# Side-chain changes in a minibinder against a bacterial SnoaL-like domain-containing protein

Target, a bacterial SnoaL-like domain-containing protein: MKKSISAALATTVLVCAACSSPVSVEEQTMTLSNKEKAVALLNSIETGDQKAVAYVNPDKYTQHNLAVADGLAGFGALLQALPKGSAKVDIKRAFQDGDYVFTHTDYNFFGPKVGFDLFRFEDGLIVEHWDNLTEKAAPNPSGRTQLDGPTTVSDSDKTEQNKALVADFVDTILVKGDFAQLGRFIDKGDANYLQHNSAIADGLNGLGKALEEMAKQGIKMVFTKNHIVLGEGSFVLSISEGSFGGEHVSFYDLFRVENDKIVEHWDIIEPIPTKDRWKNNNGKFGF

Starting minibinder: MKLRIYIRRDDPNDGRYFFEIYRENGDGDEKPIFSEPPKFDSSEEAKDFLRDFFKDDDNYEIIVE

Predicted structure:
């Protein structure tokens, strides 16, 4: 019986090895938060430590990275075959919203990349994963990288109002295209909207110049559907579907909210290949 | 474990080369375990990238298609 085995194991092993006993995977699974489990799983890509694979439900795992076959066995085998030290994972920020965990990560995996990852949990185990990935770029016109800025959640008591503000912004500005209402969400002045997109400068002026340049080049950015808005305190993630320059894309937009204004933005836009190129049948979204 | 890596051109879409990684298990797996998106201007560029990445490792075979 599991209760009897656990009691015997804890008493005998821990007492005998008090100097150096490792914590079992079952004990870690019971004591770690969902955020900690997701972070540990991502870090295992760099370290090769397979213990964190136990945080994934072996009977229920849905993958939405369209470049990867469903399940973990193939990806685990790939990680074991990689040269030591070839993969890097440096998680810059993370948040938890209910059963979801979000991470924003500096990767090296077949070259330098920036990633947004989303994990869904059931009963303390990972059951679903999404990501958006892009090649890592040089600093933008304001000298910001795709990765710098605040790393920790603030304003935890403001989660729901911050999510509502960003949902309104995404609907009004991005989906409906009513840019006359930008001032409801973002204050004027370059210091009031810090931009991390590799091609866009700070502030409403930076955003406006980028939109004008896209229009001159005939590049259309169209948000057709907002799939989900998630957040914890100051950080809010929006996941949307649309087109960019004629390509079908996944839009991941990370916002920082301060004093009821959007004050900082990171994004990853990932092209969605045609279905004949998908390595699983789950699609990019499936919320 | 050995890897089998195919270098392919992304026709008719991007037109650049990408690679797909398969497990070598002798059963002729039909689906890759990983696909890097198109980013190489030639198959030689992709091959050079993979050789530099894997260096002295014998655990892979590269196939250009």
């Amino acid at each position: 019986m599991k209760k009897s085995i656990s009691a015997a194991l804890a008493t005998t092993v821990l007492v005998c090895a008090a100097c150096s006993s490792p914590v079992s995977v079952e004990e870690q699974t019971m004591t770690l938060s969902n955020k900690e489990k997701a972070v540990a799983l991502l870090n295992s890509i760099e370290t090769g430590d397979q213990k964190a694979v136990a945080y994934v439900n072996p009977d229920k795992y849905t993958q939405h990275n369209l470049a990867v076959a469903d399940g973990l066995a193939g990806f685990g085998a790939l990680l074991q075959a990689l040269p030591k030290g070839s993969a890097k994972v440096d998680i810059k920020r993370a948040f938890q919203d209910g059963d979801y965990v979000f991470t924003h990560t500096d990767y090296n995996f077949f070259g330098p990349k920036v990633g947004f990852d989303l994990f869904r949990f059931e009963d303390g185990l990972i059951v679903e994963h999404w990501d958006n990935l892009t090649e890592k770029a040089a600093p933008n016109p304001s000298g910001r990288t795709q990765l710098d800025g605040p790393t920790t959640v603030s304003d935890s008591d403001k989660t729901e109002q911050n999510k509502a503000l960003v949902a309104d912004f995404v609907d009004t500005i991005l989906v409906k295209g009513d840019f006359a209402q930008l001032g409801r969400f973002i204050d004027k002045g370059d210091a009031n909207y810090l931009q991390h997109n590799s091609a866009i400068a700070d502030g409403l002026n930076g955003l406006g110049k980028a939109l004008e340049e896209m229009a001159k080049q005939g590049i259309k950015m169209v948000f057709t559907k907002n799939h989900i808005v998630l957040g914890e305190g100051s950080f809010v993630l929006s996941i949307s579907e649309g087109s960019f320059g004629g390509e079908h894309v996944s839009f991941y937009d990370l916002f920082r909210v301060e004093n009821d204004k959007i004050v900082e933005h990171w994004d990853i836009i990932e092209p969605i290949p045609t279905k004949d190129r998908w390595k699983n049948n789950n699609g990019k979204f499936g919320f | 474990m050995k890897l089998r890596i195919y270098i392919r051109r992304d026709d008719p879409n991007d037109g650049r080369y990408f690679f797909e990684i398969y497990r070598e298990n002798g059963d002729g797996d039909e689906k890759p375990i990983f696909s890097e998106p198109p980013k190489f201007d030639s198959s030689e560029e992709a091959k050079d990238f993979l050789r530099d990445f894997f260096k002295d490792d014998d655990n892979y075979e590269i196939i250009v298609e």

All structures and binding outcomes here were computed, and none was measured.

Mutant 1. Ile33Pro and Glu36Asp changed the binder's third strand, where Ile33 lay against target Gly74 and Leu78, and Glu36 formed a salt bridge with target Lys113. Due to this pair, the predicted interaction was severely undermined, and the starting design remained the reference. No reliable bound structure emerged. Proline lacks a backbone NH and suits strands poorly, while aspartate has less reach than glutamate, so either could have been responsible.

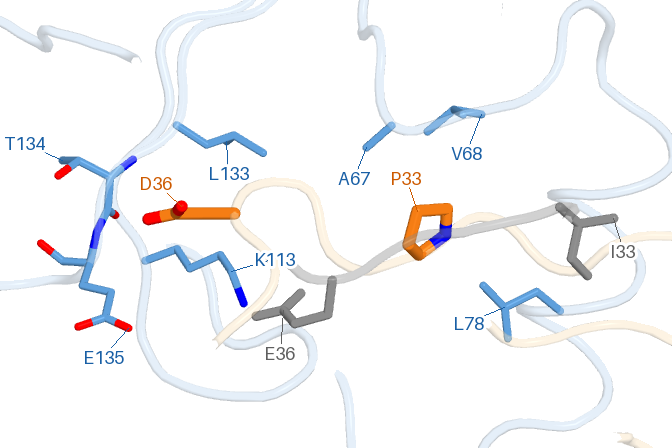
Ile33Pro and Glu36Asp on the reference pose near target Leu78 and Lys113, with old side chains gray, new ones orange and target residues blue. Throughout, dashed lines are the polar contacts of just the one model drawn; the description keeps to bonds found in a majority of the models.

Mutant 2. Pro32Ile and Ile33Gln replaced third-strand neighbors that touched target Lys279 and the Gly74/Leu78 surface, respectively. With these mutations, the binder was expected to bind far less avidly, and both were dropped. Its position on the target became uncertain. A polar amide may have suited the nonpolar surface badly, or the strand may have needed proline's rigidity.

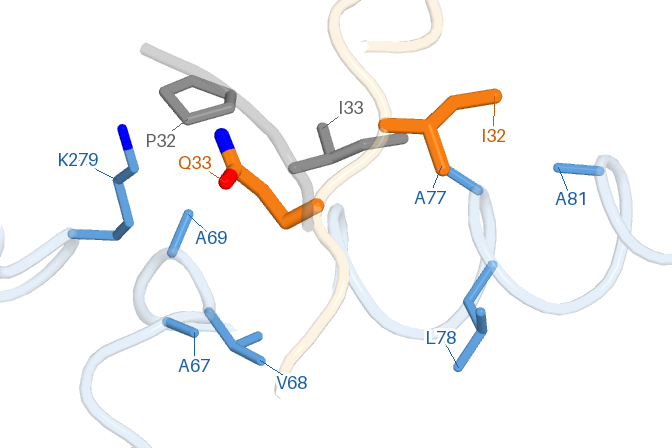
Pro32Ile and Ile33Gln near target Leu78 and Lys279.

Mutant 3. Phe19Val altered a second-strand contact with target Phe110, and Pro32Trp altered the contact with target Lys279. Relative to the reference, predicted binding deteriorated, so neither was kept. Trp32 spread over target Ala67, Val68, Ala69 and Lys279, but Val19 made no consistent contact. The added surface may have failed to repay the loss of an aromatic partner for Phe110, or may itself have been unhelpful.

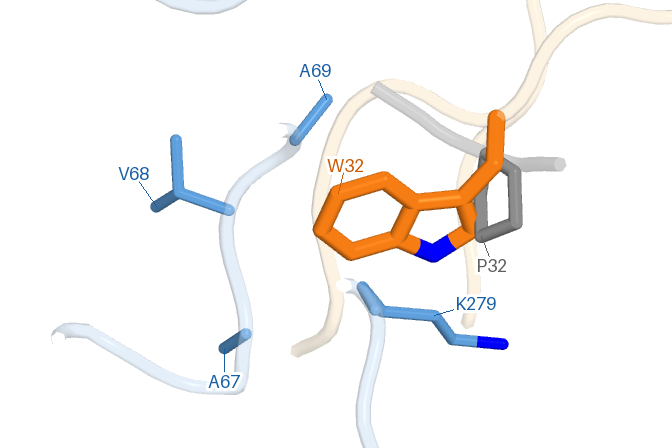
Pro32Trp with target Ala67, Val68, Ala69 and Lys279.

Mutant 4. Phe18Tyr and Phe34Tyr each added a hydroxyl to a strand residue. Phe18 had rested against target Arg277, and Phe34 against target Leu78, Phe109 and Phe110. The bottom line was improved predicted binding, and this mutant became the reference. Both tyrosines kept the same partners, so the contacts did not explain the gain or show which mutation supplied it.

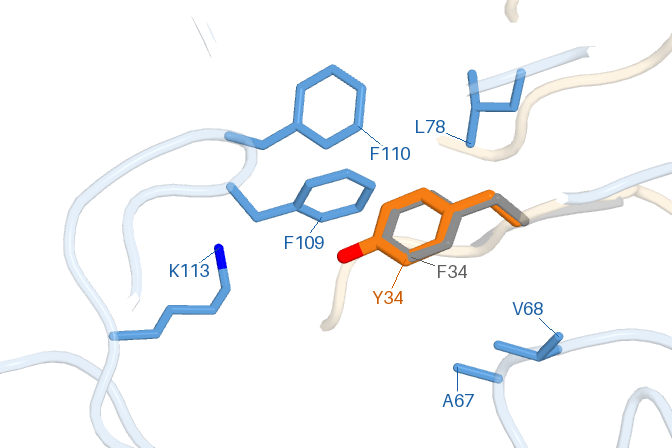
Phe34Tyr among target Leu78, Phe109 and Phe110.

Mutant 5. Phe19Asn and Phe54Gly replaced rings in the binder's second strand and helix. Both had touched target Phe110, and Phe54 also met target Leu82 and Pro83. Due to these mutations, the modelled interaction was greatly weakened, and they were discarded. The complex could not be placed with confidence. Removing both rings probably stripped hydrophobic cover from Phe110, and glycine may also have destabilized the helix.

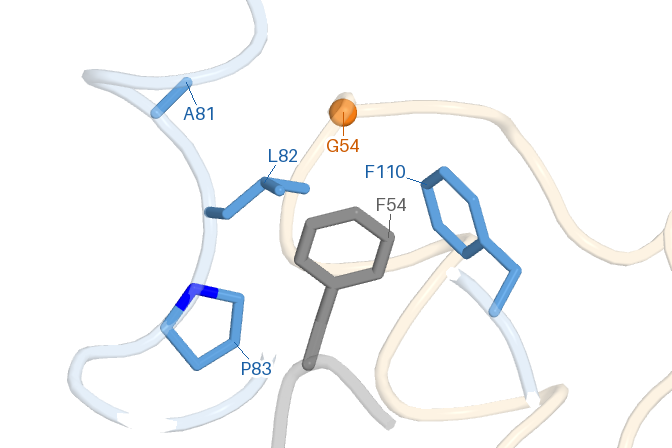
Phe54Gly on the reference pose near target Leu82, Pro83 and Phe110.

Mutant 6. Asn13Arg changed a loop residue that grazed target Thr274, and Phe53Tyr changed a helix residue contacting target Leu82, Pro83, Ser86 and Phe110. With both, the binder was predicted to bind much as before, and the reference stood. Arg13 settled against Thr274, while Tyr53 lost Pro83 but hydrogen-bonded to the backbone of Ser86 and Phe110. Such bonds replace bonds to water, which may explain why they brought no net gain.

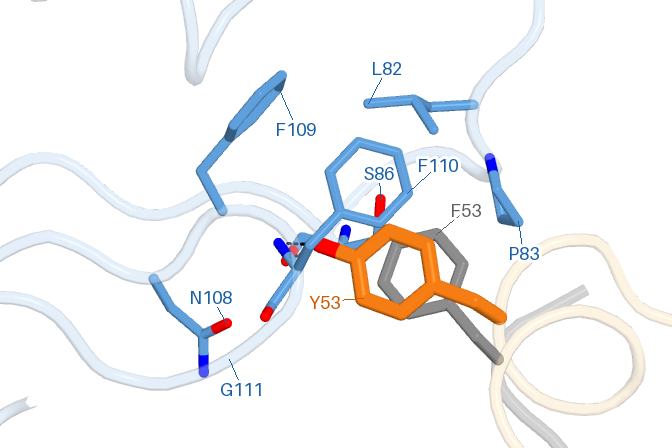
Phe53Tyr with target Leu82, Pro83, Ser86 and Phe110.

Mutant 7. Ser35Glu was combined with Asp57Tyr. Ser35, in the third strand, shared a backbone hydrogen bond with target Ala67 and touched target Lys279, while loop residue Asp57 had no regular partner. Against the reference, computed binding improved, and both mutations were carried forward. Glu35 kept the backbone bond and formed salt bridges with target Arg277 and Lys279, and Tyr57 reached target Ala81. Charge complementarity and added nonpolar contact were both plausible contributors.

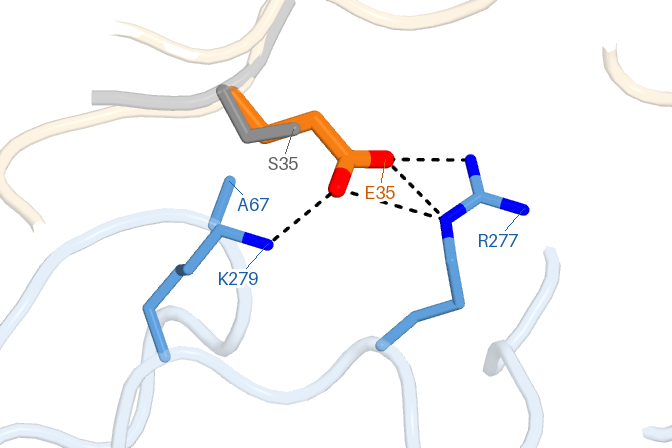
Ser35Glu with target Ala67, Arg277 and Lys279.

Mutant 8. Arg23Trp changed a second-strand residue beside target Ala73 and Gly74. Ile33Trp changed the residue that lay on target Gly74 and Leu78 and now shared a backbone hydrogen bond with target Ala69. The net result was far poorer predicted binding, and the pair was set aside. No trustworthy arrangement was found. Two bulky indoles aimed at the same stretch of target may have crowded it.

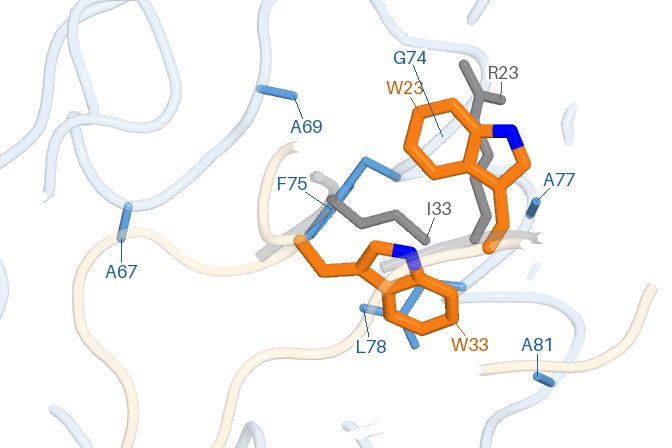
Arg23Trp and Ile33Trp on the reference pose near target Gly74, Ala77 and Leu78.

Mutant 9. Leu3Asn replaced a first-strand residue that only brushed target Leu78 and Ala81, and Ile33Ser replaced the isoleucine against target Gly74 and Leu78. Due to this combination, the predicted interaction was badly undermined, and the reference was retained. The binder had no well-defined placement. Small polar groups probably could not cover this nonpolar patch, although losing Leu3 might also have disturbed the binder's fold.

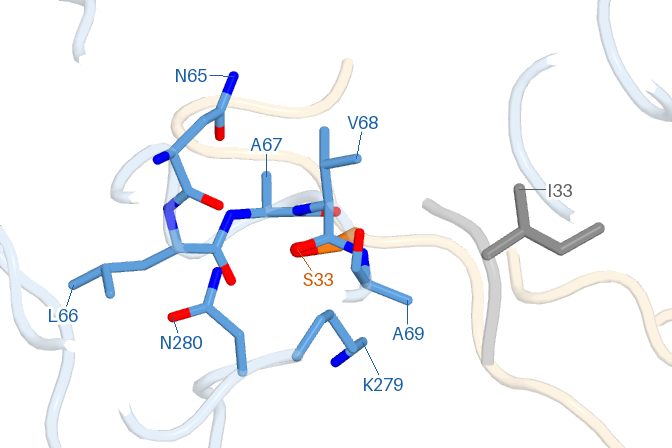
Ile33Ser on the reference pose near target Ala67, Val68 and Ala69.

Mutant 10. Phe19Trp enlarged the ring next to target Phe110, while Tyr34Leu removed the ring contacting target Val68, Leu78, Phe109 and Phe110. With these changes, the binder was expected to bind much less avidly, so neither was adopted. The model gave no dependable complex. Leucine may have underfilled a site suited to a flat ring, or tryptophan may have been too large at position 19.

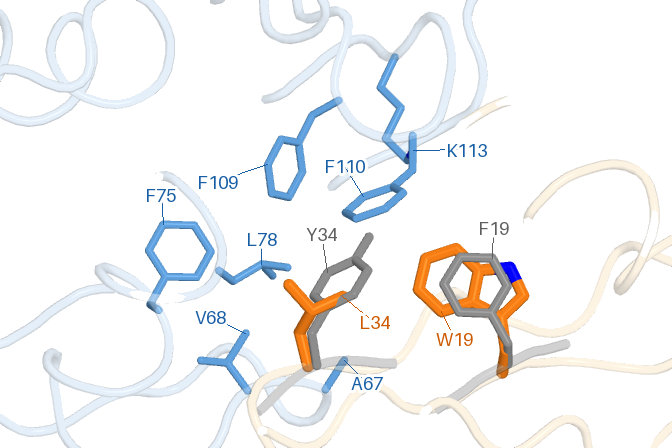
Phe19Trp and Tyr34Leu with target Leu78, Phe109 and Phe110.

Mutant 11. Phe49His changed a single helix residue that leaned on target Phe110. Compared with the reference, predicted binding deteriorated, and Phe49 was kept. His49 hydrogen-bonded to the backbone of Phe110 in place of the nonpolar contact, and binder Phe54 lost touch with target Leu82. The site appeared to value hydrophobic surface above a hydrogen bond from a smaller, more polar ring.

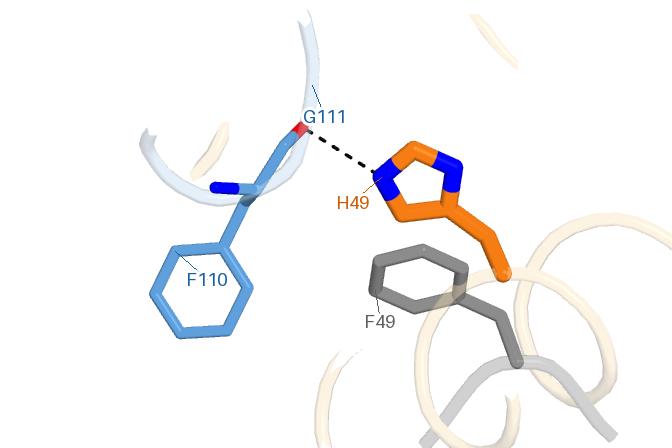
Phe49His beside target Phe110 and Gly111.

Mutant 12. Arg23Met removed the charge from the strand residue next to target Ala73 and Gly74. On balance, predicted binding was essentially unaffected, and the reference stayed. Met23 made only glancing contact with target Gly74 and Ala77. Arginine's charge and contacts therefore seemed to contribute little here.

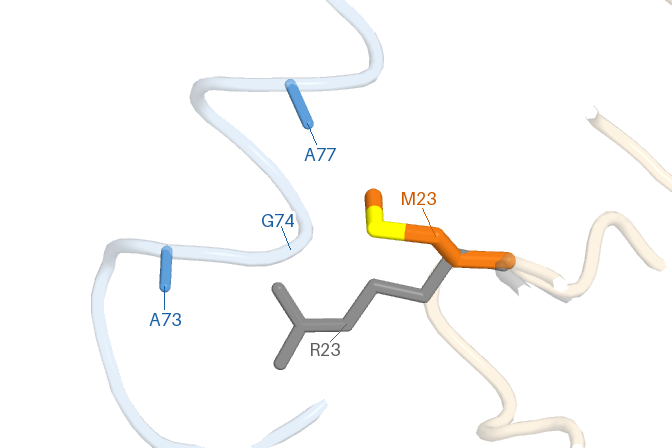
Arg23Met near target Ala73, Gly74 and Ala77.

Mutant 13. Phe49Trp returned to the helix position facing target Phe110. Due to this mutation, the modelled interaction was reinforced, and the mutant became the reference. Trp49 kept the contact with Phe110. Elsewhere, binder Met1 and Leu3 gained target Ala81, while Ile21 lost target Leu78 and Ile33 lost its backbone bond to target Ala69. The order of tryptophan over phenylalanine over histidine suggested a preference for a broad hydrophobic ring, though the wider shifts may have contributed.

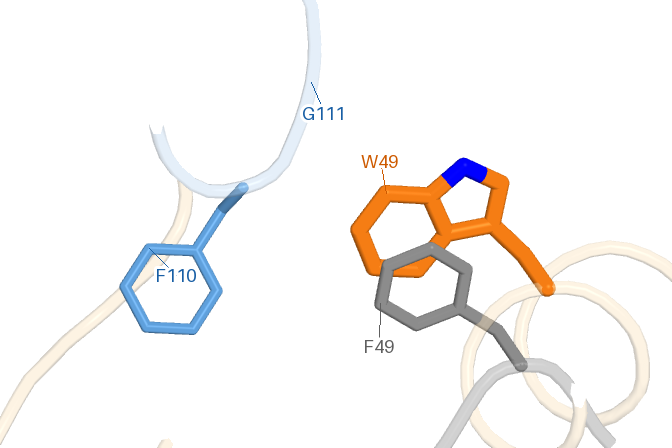
Phe49Trp beside target Phe110 and Gly111.

Mutant 14. Lys39Tyr replaced a loop lysine that hydrogen-bonded to the backbone of target Phe110, touched target Glu135 and sat near the like-charged target Lys113. With tyrosine there, the binder was predicted to bind far less avidly, and the mutation was rejected. No convincing bound geometry remained. A slender, flexible, positive side chain probably fitted between the backbone and the acid in a way that a rigid ring could not.

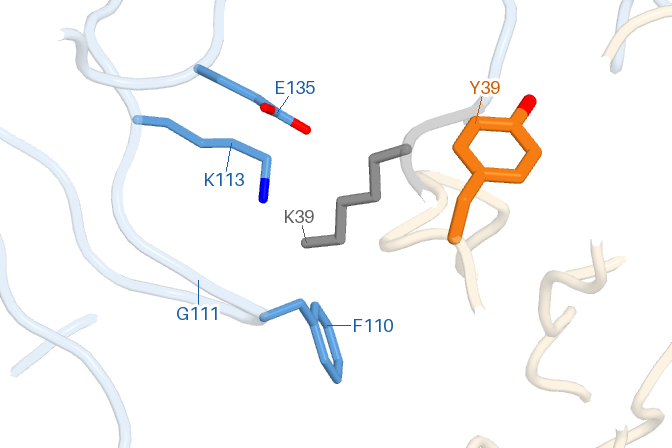
Lys39Tyr with target Phe110, Lys113 and Glu135.

Mutant 15. Asn13Lys changed a loop residue with no lasting target contact, and Phe19Tyr added a hydroxyl to the ring against target Phe110. Relative to the reference, predicted binding persisted nearly unchanged, and neither was retained. Lys13 formed a salt bridge with target Glu247, while Tyr19 only skimmed Phe110. Binder Lys39 traded its bond to the Phe110 backbone for a salt bridge with target Glu135. These changes could have been individually minor or could have cancelled.

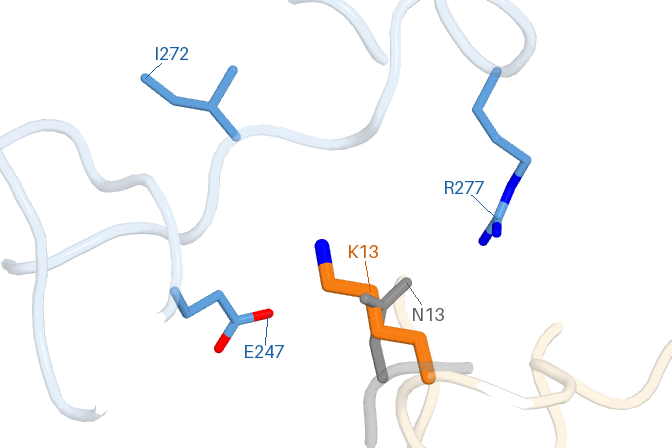
Asn13Lys near target Glu247, Ile272 and Arg277.

Mutant 16. Pro32His replaced the third-strand proline resting on target Lys279. The upshot was poorer predicted binding, and proline stayed. His32 still touched Lys279, so the contacts offered no explanation. Proline may have helped by restraining the binder's backbone, which would also fit the losses in the mutants carrying isoleucine or tryptophan here.

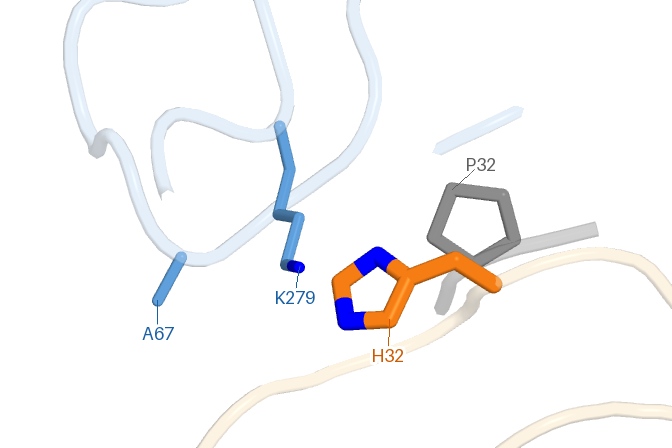
Pro32His with target Ala67 and Lys279.

Mutant 17. Asn13Lys was tested alone, again replacing an asparagine with no stable partner. Under this mutation, the predicted interaction was largely undisturbed, and the reference held. The salt bridge with target Glu247 reappeared, suggesting that this peripheral ion pair was worth little. By inference, Phe19Tyr in mutant 15 had also been roughly neutral.

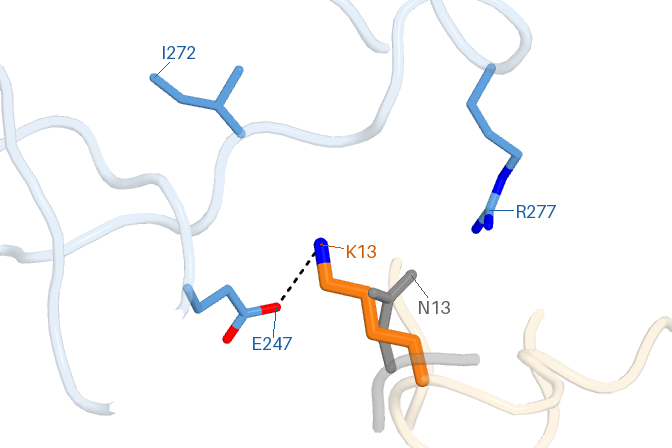
Asn13Lys alone, with target Glu247, Ile272 and Arg277.

The best design was mutant 13, carrying Phe18Tyr, Phe34Tyr, Ser35Glu, Phe49Trp and Asp57Tyr. Its interface was modelled with confidence, and its predicted binding was far better than that of the starting design.

Final minibinder: MKLRIYIRRDDPNDGRYYFEIYRENGDGDEKPIYEEPPKFDSSEEAKDWLRDFFKDYDNYEIIVE

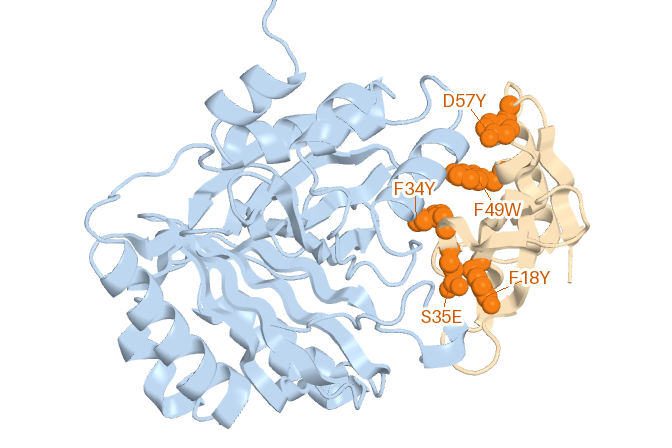
The whole final complex, with the target pale blue, the binder pale orange and side chains that differ from the start as orange spheres.

The predictions favored a hydrophobic, largely aromatic cluster around target Phe110, built from binder Phe19, Ile21, Tyr34, Trp49 and Phe53. Tryptophan was the best residue tried at 49, and tyrosine appeared tolerable at 19 and 53. Binder Ile33 covered target Ala77, Leu78 and Ala81, with Phe54 and Tyr57 extending the cover to target Pro83. Every mutant that replaced Ile33 fared much worse, although each carried a second mutation.

Around this cluster, the favored design matched the target's charges. Binder Asp10, Glu20 and Glu35 met target Arg277 and Lys279, with Tyr18 lying against Arg277, and binder Glu36 met target Lys113. Position 35 also held a backbone hydrogen bond to target Ala67, and Lys39 held one through to the backbone of target Phe110.

The predictions argued against tyrosine at binder position 39, histidine at 49 and replacing Pro32, and, less directly, against removing the rings at 19, 34 or 54. New contacts from position 13 and an uncharged side chain at 23 brought no predicted benefit.